A minibinder for an arthropod DDE Tnp4 domain-containing protein

A methionine projects from a target helix in the middle of this site, among greasy side chains bordered by charged ones. The target is an arthropod DDE Tnp4 domain-containing protein, possibly just one domain of it. All structures and outcomes here are computed, and none is measured.

Target sequence: MIPECFKPHYSACRVIIDCTDVLCAAPNTTHEKVLMYSNYKGCYTVKFLVGITPNGIISFLSRPYGGRATDSFITTDCGILHLLNPGDLVLADKGFPQIRGELVDRGVKFQMPVFARPNQPFTREEVFTTYNVASARIHVERGIQRMKIYRILSEKLSADLVPHASKIIVMCGVLANLQAPIIKA

Starting binder: DLSSALSEDERDLLKIIIADFLENKPPSSSPFDDFDDEPDYYFFSPESQVKALRSFMKSFLAARR

Modelled complex:
């Protein structure tokens, strides 16, 4: 069911995507340290893609990647693109522009924020896109927040738990969906 | 929905799991070790959620005994 705030612009929206990091203990091997170090965060993380429906339900969780992985790499590698059909609409925050070509090739519509240009005002379409993405982003952030209410995920994963990150992520996603929609229809 | 599909015993166990996860107090790695297959949840359906939850509950109970 599509929430009221989504209905005018998101009737075809299939999923809103974003990646999130979970802080973790430094791994033991040099190889793992390279893969798990997030230059953006300045620490060791695991990272995974979250897909949320317009009604605020978590509908996709990727396997965890090392924190070095880019959002675009995770999106192309995790399998989510194979679940999309022509005519589907994907909304994303920043960091995903590299996947546009693959989505266009599949007939999938893709919206992400328009970058501001000095002394160039946004067109009407660009203002509209920015509003759509900003509105939808709030819902994906809330879904991630519901997962991270569980301190097992929001605090540093101990070395013993890092190998089980996929199972922890899935369970926190299930538990987040049990908190049920905060978006009224 | 998910909660309505669970037995009374499963709901009681779920309360324990929720409390443990909220306070970052899981059993060490034990129930995760018995979870042999890496779950592949590219599409997180209600059915796959129930399956994942029940699989974890079974392993969680085994680890506590």
């Amino acid at each position: 069911m599509i929430p009221e705030c989504f209905k005018p612009h998101y009737s075809a929206c299939r999923v809103i995507i974003d990646c999130t990091d979970v802080l973790c203990a430094a791994p033991n091997t040099t190889h793992e340290k390279v893969l798990m170090y997030s230059n953006y965060k300045g620490c060791y993380t695991v990272k995974f893609l979250v897909g949320i429906t317009p009604n605020g339900i978590i509908s996709f969780l990727s396997r965890p990647y090392g924190g070095r992985a880019t959002d675009s790499f995770i999106t192309t590698d995790c399998g989510i693109l194979h679940l999309l059909n022509p005519g589907d609409l994907v909304l994303a925050d920043k960091g995903f522009p590299q996947i546009r070509g693959e989505l266009v090739d599949r007939g999938v519509k893709f919206q992400m924020p328009v970058f501001a240009r000095p002394n160039q005002p946004f067109t009407r379409e660009e203002v509209f896109t920015t509003y759509n993405v900003a509105s939808a982003r709030i819902h994906v952030e809330r879904g991630i927040q519901r997962m991270k209410i569980y301190r097992i995920l929001s605090e540093k994963l101990s070395a013993d738990l890092v190998p089980h990150a996929s199972k922890i992520i899935v369970m926190c996603g299930v538990l987040a969906n049990l908190q049920a929609p905060i978006i009224k229809a | 929905d998910l909660s309505s599909a669970l037995s009374e015993d499963e709901r009681d166990l779920l309360k324990i799991i929720i409390a443990d996860f909220l306070e970052n107090k899981p059993p060490s790695s034990s129930p995760f070790d018995d979870f042999d297959d890496e779950p592949d949840y590219y599409f997180f359906s209600p059915e796959s959620q129930v399956k994942a939850l029940r699989s974890f509950m079974k392993s969680f109970l085994a680890a506590r005994r």

The 65-residue binder meets the target with two helices and the long loop between them. Each candidate mutates the reference, the best design so far, and is compared with it.

1. What does tyrosine 42 to phenylalanine do in the binder's loop? Prediction: It ranks about the same. Tyr42 only grazes target Ser59, Phe60 and Leu61. Phe42 forms a backbone hydrogen bond with target Leu61 and reaches Val170, which binder Phe44 gives up in favor of Phe60. The hydroxyl appears dispensable, and the reference stays.

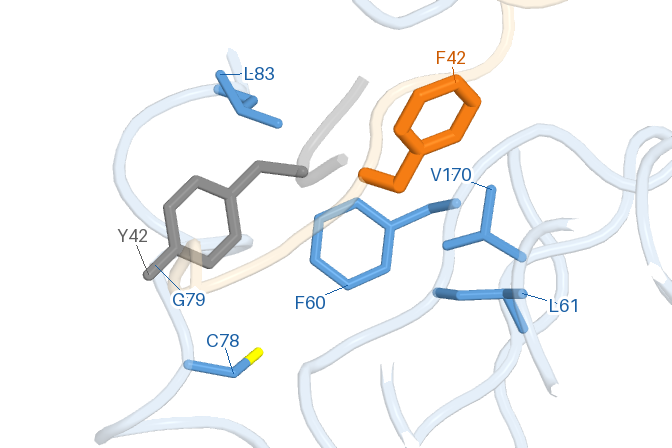
Tyrosine 42 to phenylalanine near target Phe60, Leu61 and Val170, with the old side chain gray, the new one orange and target residues blue. Dashes in these pictures mark polar contacts in a single prediction; only those that persist from model to model count as bonds in the text.

2. What follows from proline 39 to alanine and phenylalanine 44 to glycine in the loop, with serine 55 to alanine in the second helix? Prediction: The candidate ranks far worse. Positions 39 and 55 make no lasting target contact before or after. Phe44 nestles among target Ile58, Ser59, Leu61, Val170, Gly173 and Val174, with a backbone hydrogen bond to Ser59, and glycine keeps none of this. The vacated hydrophobic patch is the likeliest cause, though that mutation is not isolated.

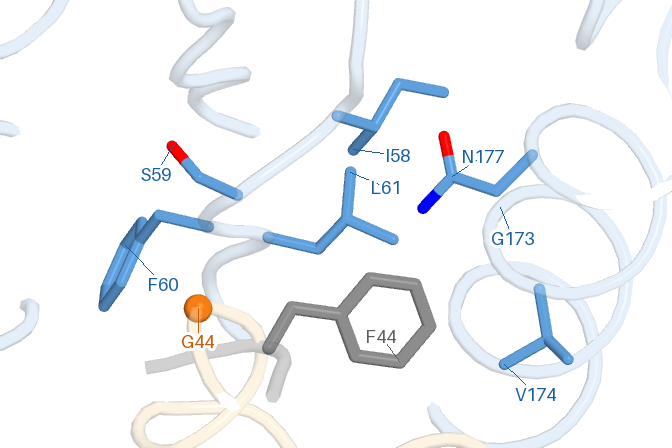
Phenylalanine 44 to glycine beside target Ile58, Ser59, Leu61 and Val174.

3. How does the loop take proline 26 to glycine, tyrosine 42 to glutamate and phenylalanine 43 to leucine? Prediction: The ranking is essentially unchanged. Gly26 loses proline's contact with target Ile152 and Leu161, while Glu42 takes over target Leu83 from position 43. These particular side chains seem replaceable, but the reference stays.

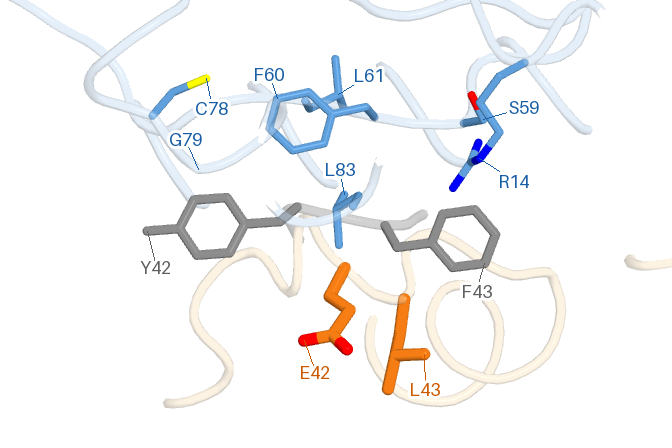
Phenylalanine 43 to leucine and tyrosine 42 to glutamate near target Phe60, Leu61 and Leu83.

4. What about aspartate 33 to serine, also in the loop? Prediction: It ranks level with the reference. Asp33 hydrogen-bonds to target His164, which the shorter serine merely brushes, and binder Phe32 gains contact with target Ile152. The hydrogen bond looks optional.

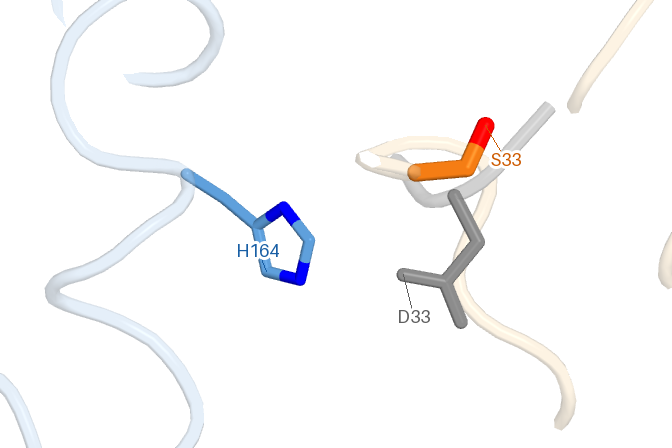
Aspartate 33 to serine beside target His164.

5. How does leucine 22 to isoleucine fare in the first helix? Prediction: This one ranks worse. Both residues rest against target Ile149 and Tyr150, but neighboring binder Glu23 loses its salt bridge to target Arg151. Isoleucine branches close to the backbone, which may suit this helical position less well.

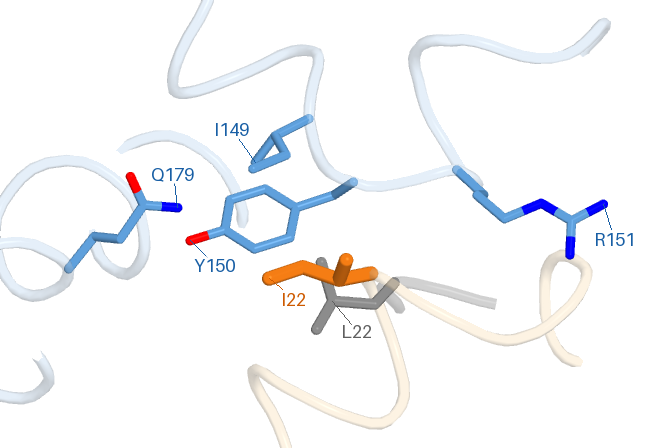
Leucine 22 to isoleucine beside target Ile149, Tyr150 and Arg151.

6. What comes of phenylalanine 35 to lysine in the loop? Prediction: The rank holds about steady. The ring lies along target Lys167, whereas the like-charged Lys35 finds no stable partner. New hydrogen bonds from the backbones of binder Phe32 and Asp34, to target His164 and Lys167 respectively, may compensate.

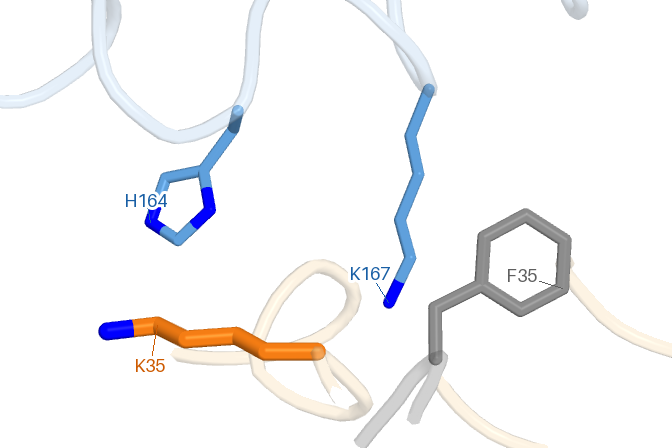
Phenylalanine 35 to lysine near target His164 and Lys167, with the old binder laid onto the new pose.

7. What happens with phenylalanine 21 to leucine and glutamate 23 to proline in the first helix, plus serine 28 to glutamine in the loop? Prediction: The design ranks far worse and cannot be placed reliably on the target. In the reference, Phe21 sits among target Tyr150, Ile152, Met171, Cys172 and Leu175, with backbone hydrogen bonds to Arg151 and Ile152. Glu23 pairs with target Arg151, and Ser28 has no regular partner. Leucine may underfill the pocket and proline may distort the helix, but their effects cannot be separated.

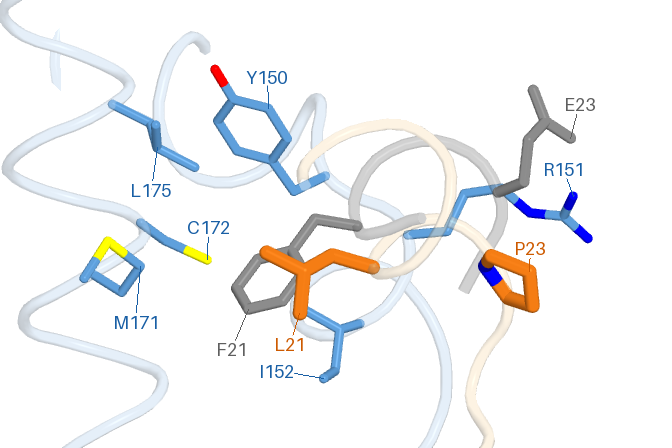
Phenylalanine 21 to leucine and glutamate 23 to proline near target Tyr150, Arg151, Ile152 and Met171.

8. Where does leucine 53 to tyrosine, in the second helix, leave the design? Prediction: It ranks far worse. Old and new side chains both just skim target Met171 and Val174, so the contacts do not explain the drop. The larger, more polar ring might disturb how the helix sits.

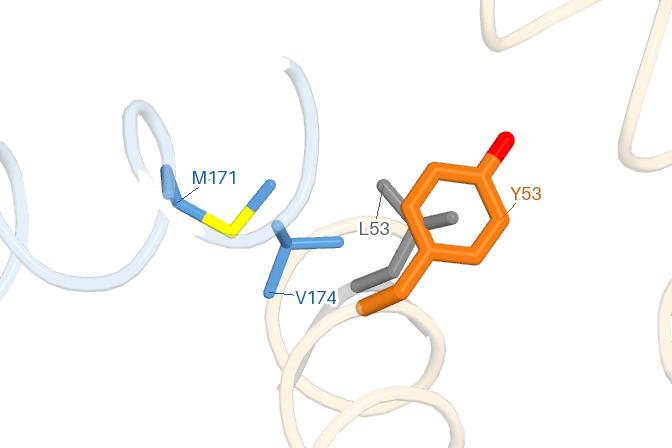
Leucine 53 to tyrosine beside target Met171 and Val174.

9. What results from leucine 2 to valine near the N-terminus, leucine 14 to alanine in the first helix and asparagine 24 to glycine in the loop? Prediction: There is no real change in rank. Val2 keeps contact with target Leu178, and binder Leu6 steps in as Ala14 largely lets go of it. Gly24 gives up asparagine's hydrogen bond to target Glu155 and most contact with Arg151 and Ile152. Binder Glu23 also loses its salt bridge, so these polar links seem nonessential.

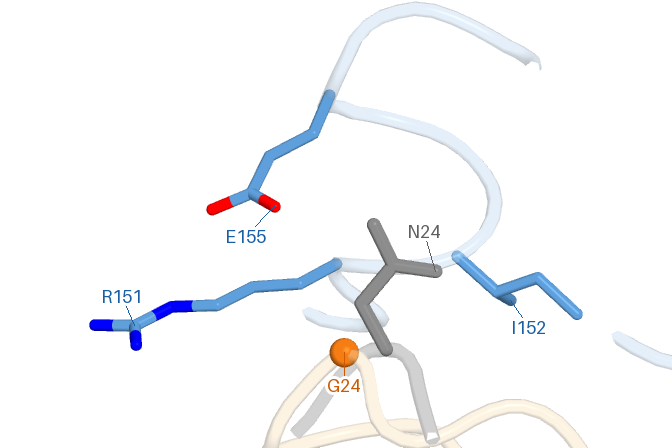
Asparagine 24 to glycine near target Arg151, Ile152 and Glu155.

10. How do aspartate 33 to asparagine and glutamate 38 to aspartate in the loop combine with phenylalanine 56 to lysine in the second helix? Prediction: Together they rank far worse, leaving the binder's position uncertain. In the reference, Asp33 and Glu38 hydrogen-bond to target His164 and Ser166 respectively, and Phe56 covers Met171. Since position 33 tolerates serine, suspicion falls on the shortened residue 38 or the charge introduced beside the greasy methionine.

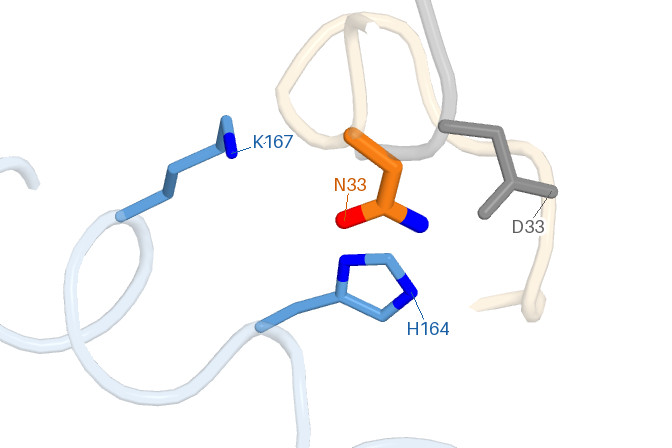
Aspartate 33 to asparagine near target His164 and Lys167.

11. What does the second helix make of leucine 53 to histidine? Prediction: The candidate ranks far worse, with no dependable placement on the target. Leu53 only lightly contacts target Met171 and Val174, yet both histidine and tyrosine fare badly. Rings bearing polar groups may fit poorly here, possibly within the binder's own fold.

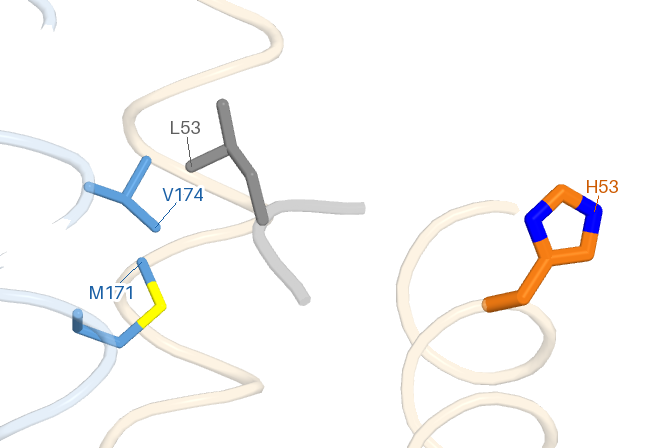
Leucine 53 to histidine near target Met171 and Val174, with the variant laid onto the earlier design's pose.

12. What is the effect of phenylalanine 21 to tryptophan in the first helix? Prediction: It ranks worse. Phenylalanine's pocket contacts and backbone hydrogen bonds give way to a glancing touch on target Ile152. Binder Glu23 and Asn24 also lose target Arg151. The double ring is probably too large for the pocket.

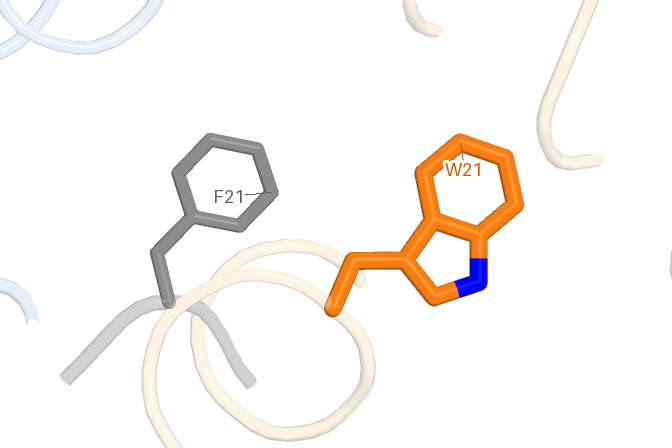
Phenylalanine 21 to tryptophan, with the old binder laid onto the new pose and no target residue close enough to draw.

13. How does isoleucine 18 to methionine in the first helix fare alongside asparagine 24 to methionine and phenylalanine 35 to tyrosine in the loop? Prediction: The set ranks far worse. Met18 keeps target Leu175 and adds Ile182. Met24 stays against target Arg151 and Ile152 but touches Glu155 without hydrogen-bonding. Tyr35 keeps target Lys167 and adds a hydrogen bond through its backbone. These modest shifts do not account for the fall.

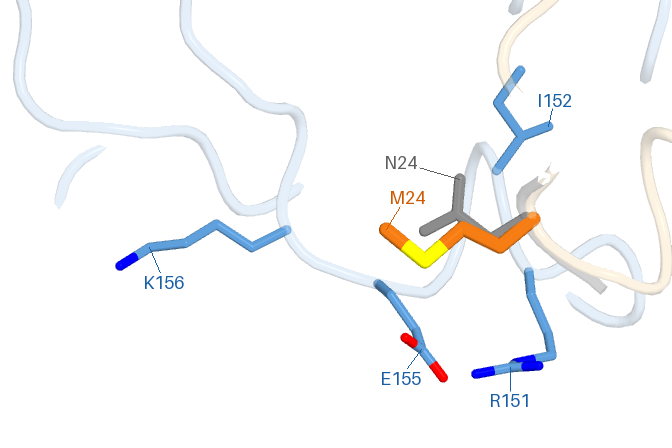
Asparagine 24 to methionine near target Arg151, Ile152 and Glu155.

14. What about leucine 22 to lysine in the first helix? Prediction: It ranks on a par with the reference, which stays. Lysine touches target Ile149 and Tyr150 as leucine does, presumably through its hydrocarbon stem. Set beside isoleucine, this suggests that shape matters more here than charge.

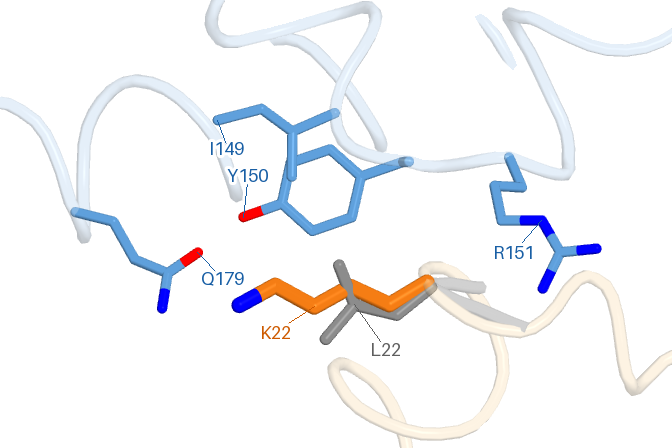
Leucine 22 to lysine beside target Ile149 and Tyr150.

15. What does aspartate 37 to leucine do in the loop? Prediction: It ranks better and becomes the reference. Aspartate scarcely reaches target Lys167, while leucine settles against Ser166 and Val170. Binder Phe32 also gains target Ile152, and binder Tyr42 gains Ser62 and Arg63. A nonpolar side chain probably suits the valine surface better than a carboxylate does.

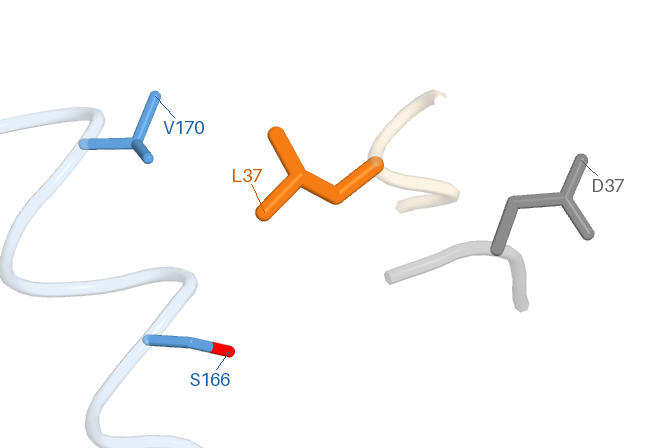
Aspartate 37 to leucine beside target Ser166 and Val170, with the old binder laid onto the new pose.

16. What follows from asparagine 24 to arginine, serine 30 to isoleucine and leucine 37 to phenylalanine, all in the loop? Prediction: This combination ranks far worse. Arg24 replaces the hydrogen bond to target Glu155 with a salt bridge and bonds to the Lys156 backbone, while previously unengaged position 30 brushes Ile152. Phe37 keeps target Val170 but trades Ser166 for Lys167 and Met171. Binder Glu23 loses its salt bridge, and binder Tyr42 loses target Ser62 and Arg63. Added bulk may displace the loop, though no single mutation can be blamed.

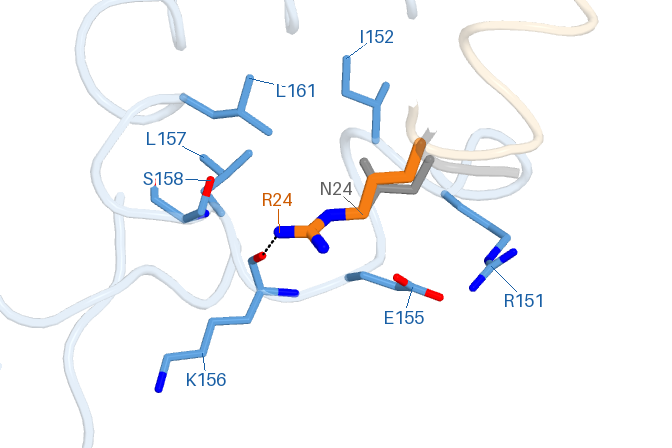
Asparagine 24 to arginine near target Arg151, Ile152, Glu155 and Lys156.

17. How does the loop respond to phenylalanine 35 to histidine, tyrosine 42 to phenylalanine and phenylalanine 44 to tyrosine? Prediction: The candidate ranks worse. In this reference Phe35 lies against target Lys167 and Met171, but His35 only grazes Lys167. Position 42 moves from target Ser62 and Arg63 to Arg14. Tyr44 leaves the hydrophobic patch, keeping faint contact with target Ile58 and Ser59. Its hydroxyl is a plausible culprit, since positions 35 and 42 each tolerate a change made alone.

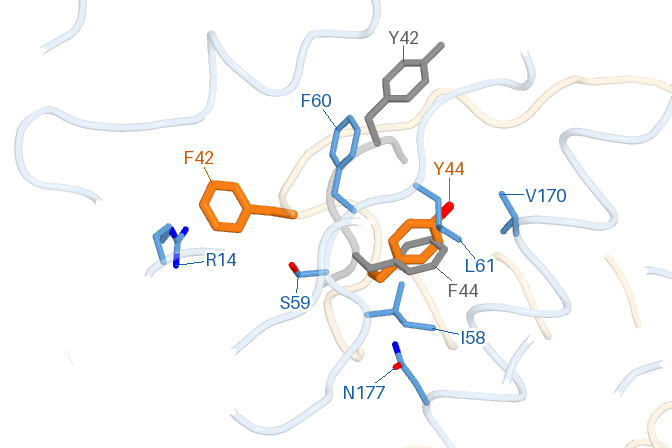
Phenylalanine 44 to tyrosine and tyrosine 42 to phenylalanine near target Arg14, Ile58, Ser59 and Val170.

18. What comes of leucine 22 to arginine in the first helix, with aspartate 33 to glutamate and phenylalanine 43 to leucine in the loop? Prediction: The design ranks better and is the new reference. Arg22 keeps target Ile149 and Tyr150 but loses this position's backbone hydrogen bond to Arg151. Glu33 skims target His164 and Lys167, giving up aspartate's hydrogen bond, and Leu43 retains Leu83. Binder Tyr41 gains target Val170 as Tyr42 leaves Ser62 and Arg63. The contacts give no clear reason for the gain, which belongs to the mutations as a group.

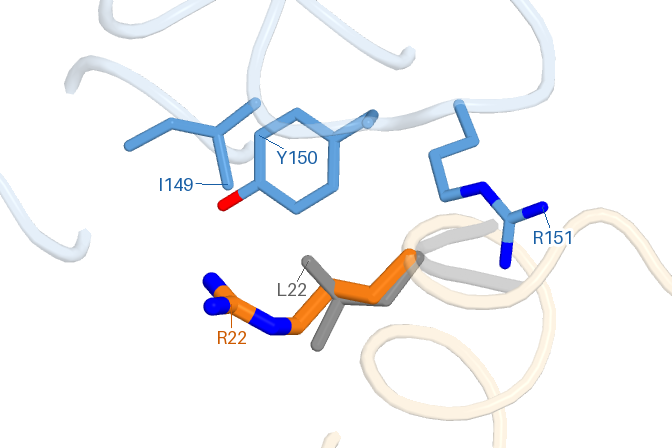
Leucine 22 to arginine beside target Ile149, Tyr150 and Arg151.

Candidate 18 is the best overall, ranking better than the start with a confidently predicted interface. It carries leucine 22 to arginine, aspartate 33 to glutamate, aspartate 37 to leucine and phenylalanine 43 to leucine.

Final binder: DLSSALSEDERDLLKIIIADFRENKPPSSSPFEDFDLEPDYYLFSPESQVKALRSFMKSFLAARR

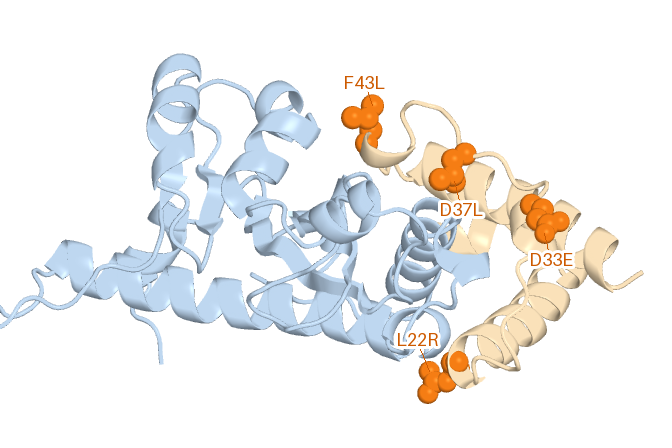
The whole final complex, with the target pale blue, the binder pale orange and side chains that differ from the start as orange spheres.

For this target, the predictions favor phenylalanine at two binder anchors: position 21, among target Tyr150, Ile152 and Met171, and position 44, among target Ile58, Leu61 and Val174. They also favor leucine at 37, against target Val170, and leucine at 53, beside target Val174. Binder Phe32, along target Leu161 and Ile168, and Phe56, over target Met171, complete the nonpolar contact, though neither is tested alone. Binder position 22 accepts leucine, lysine or arginine, while 24, 33, 35, 42 and 43 allow some variety.

The predictions argue against tryptophan at 21, isoleucine at 22 and polar rings at 53. Less directly, they discourage shrinking either anchor, adding a hydroxyl at 44 or placing a charge at 56. Well-fitted hydrophobic side chains appear to count for more than extra polar links at the rim.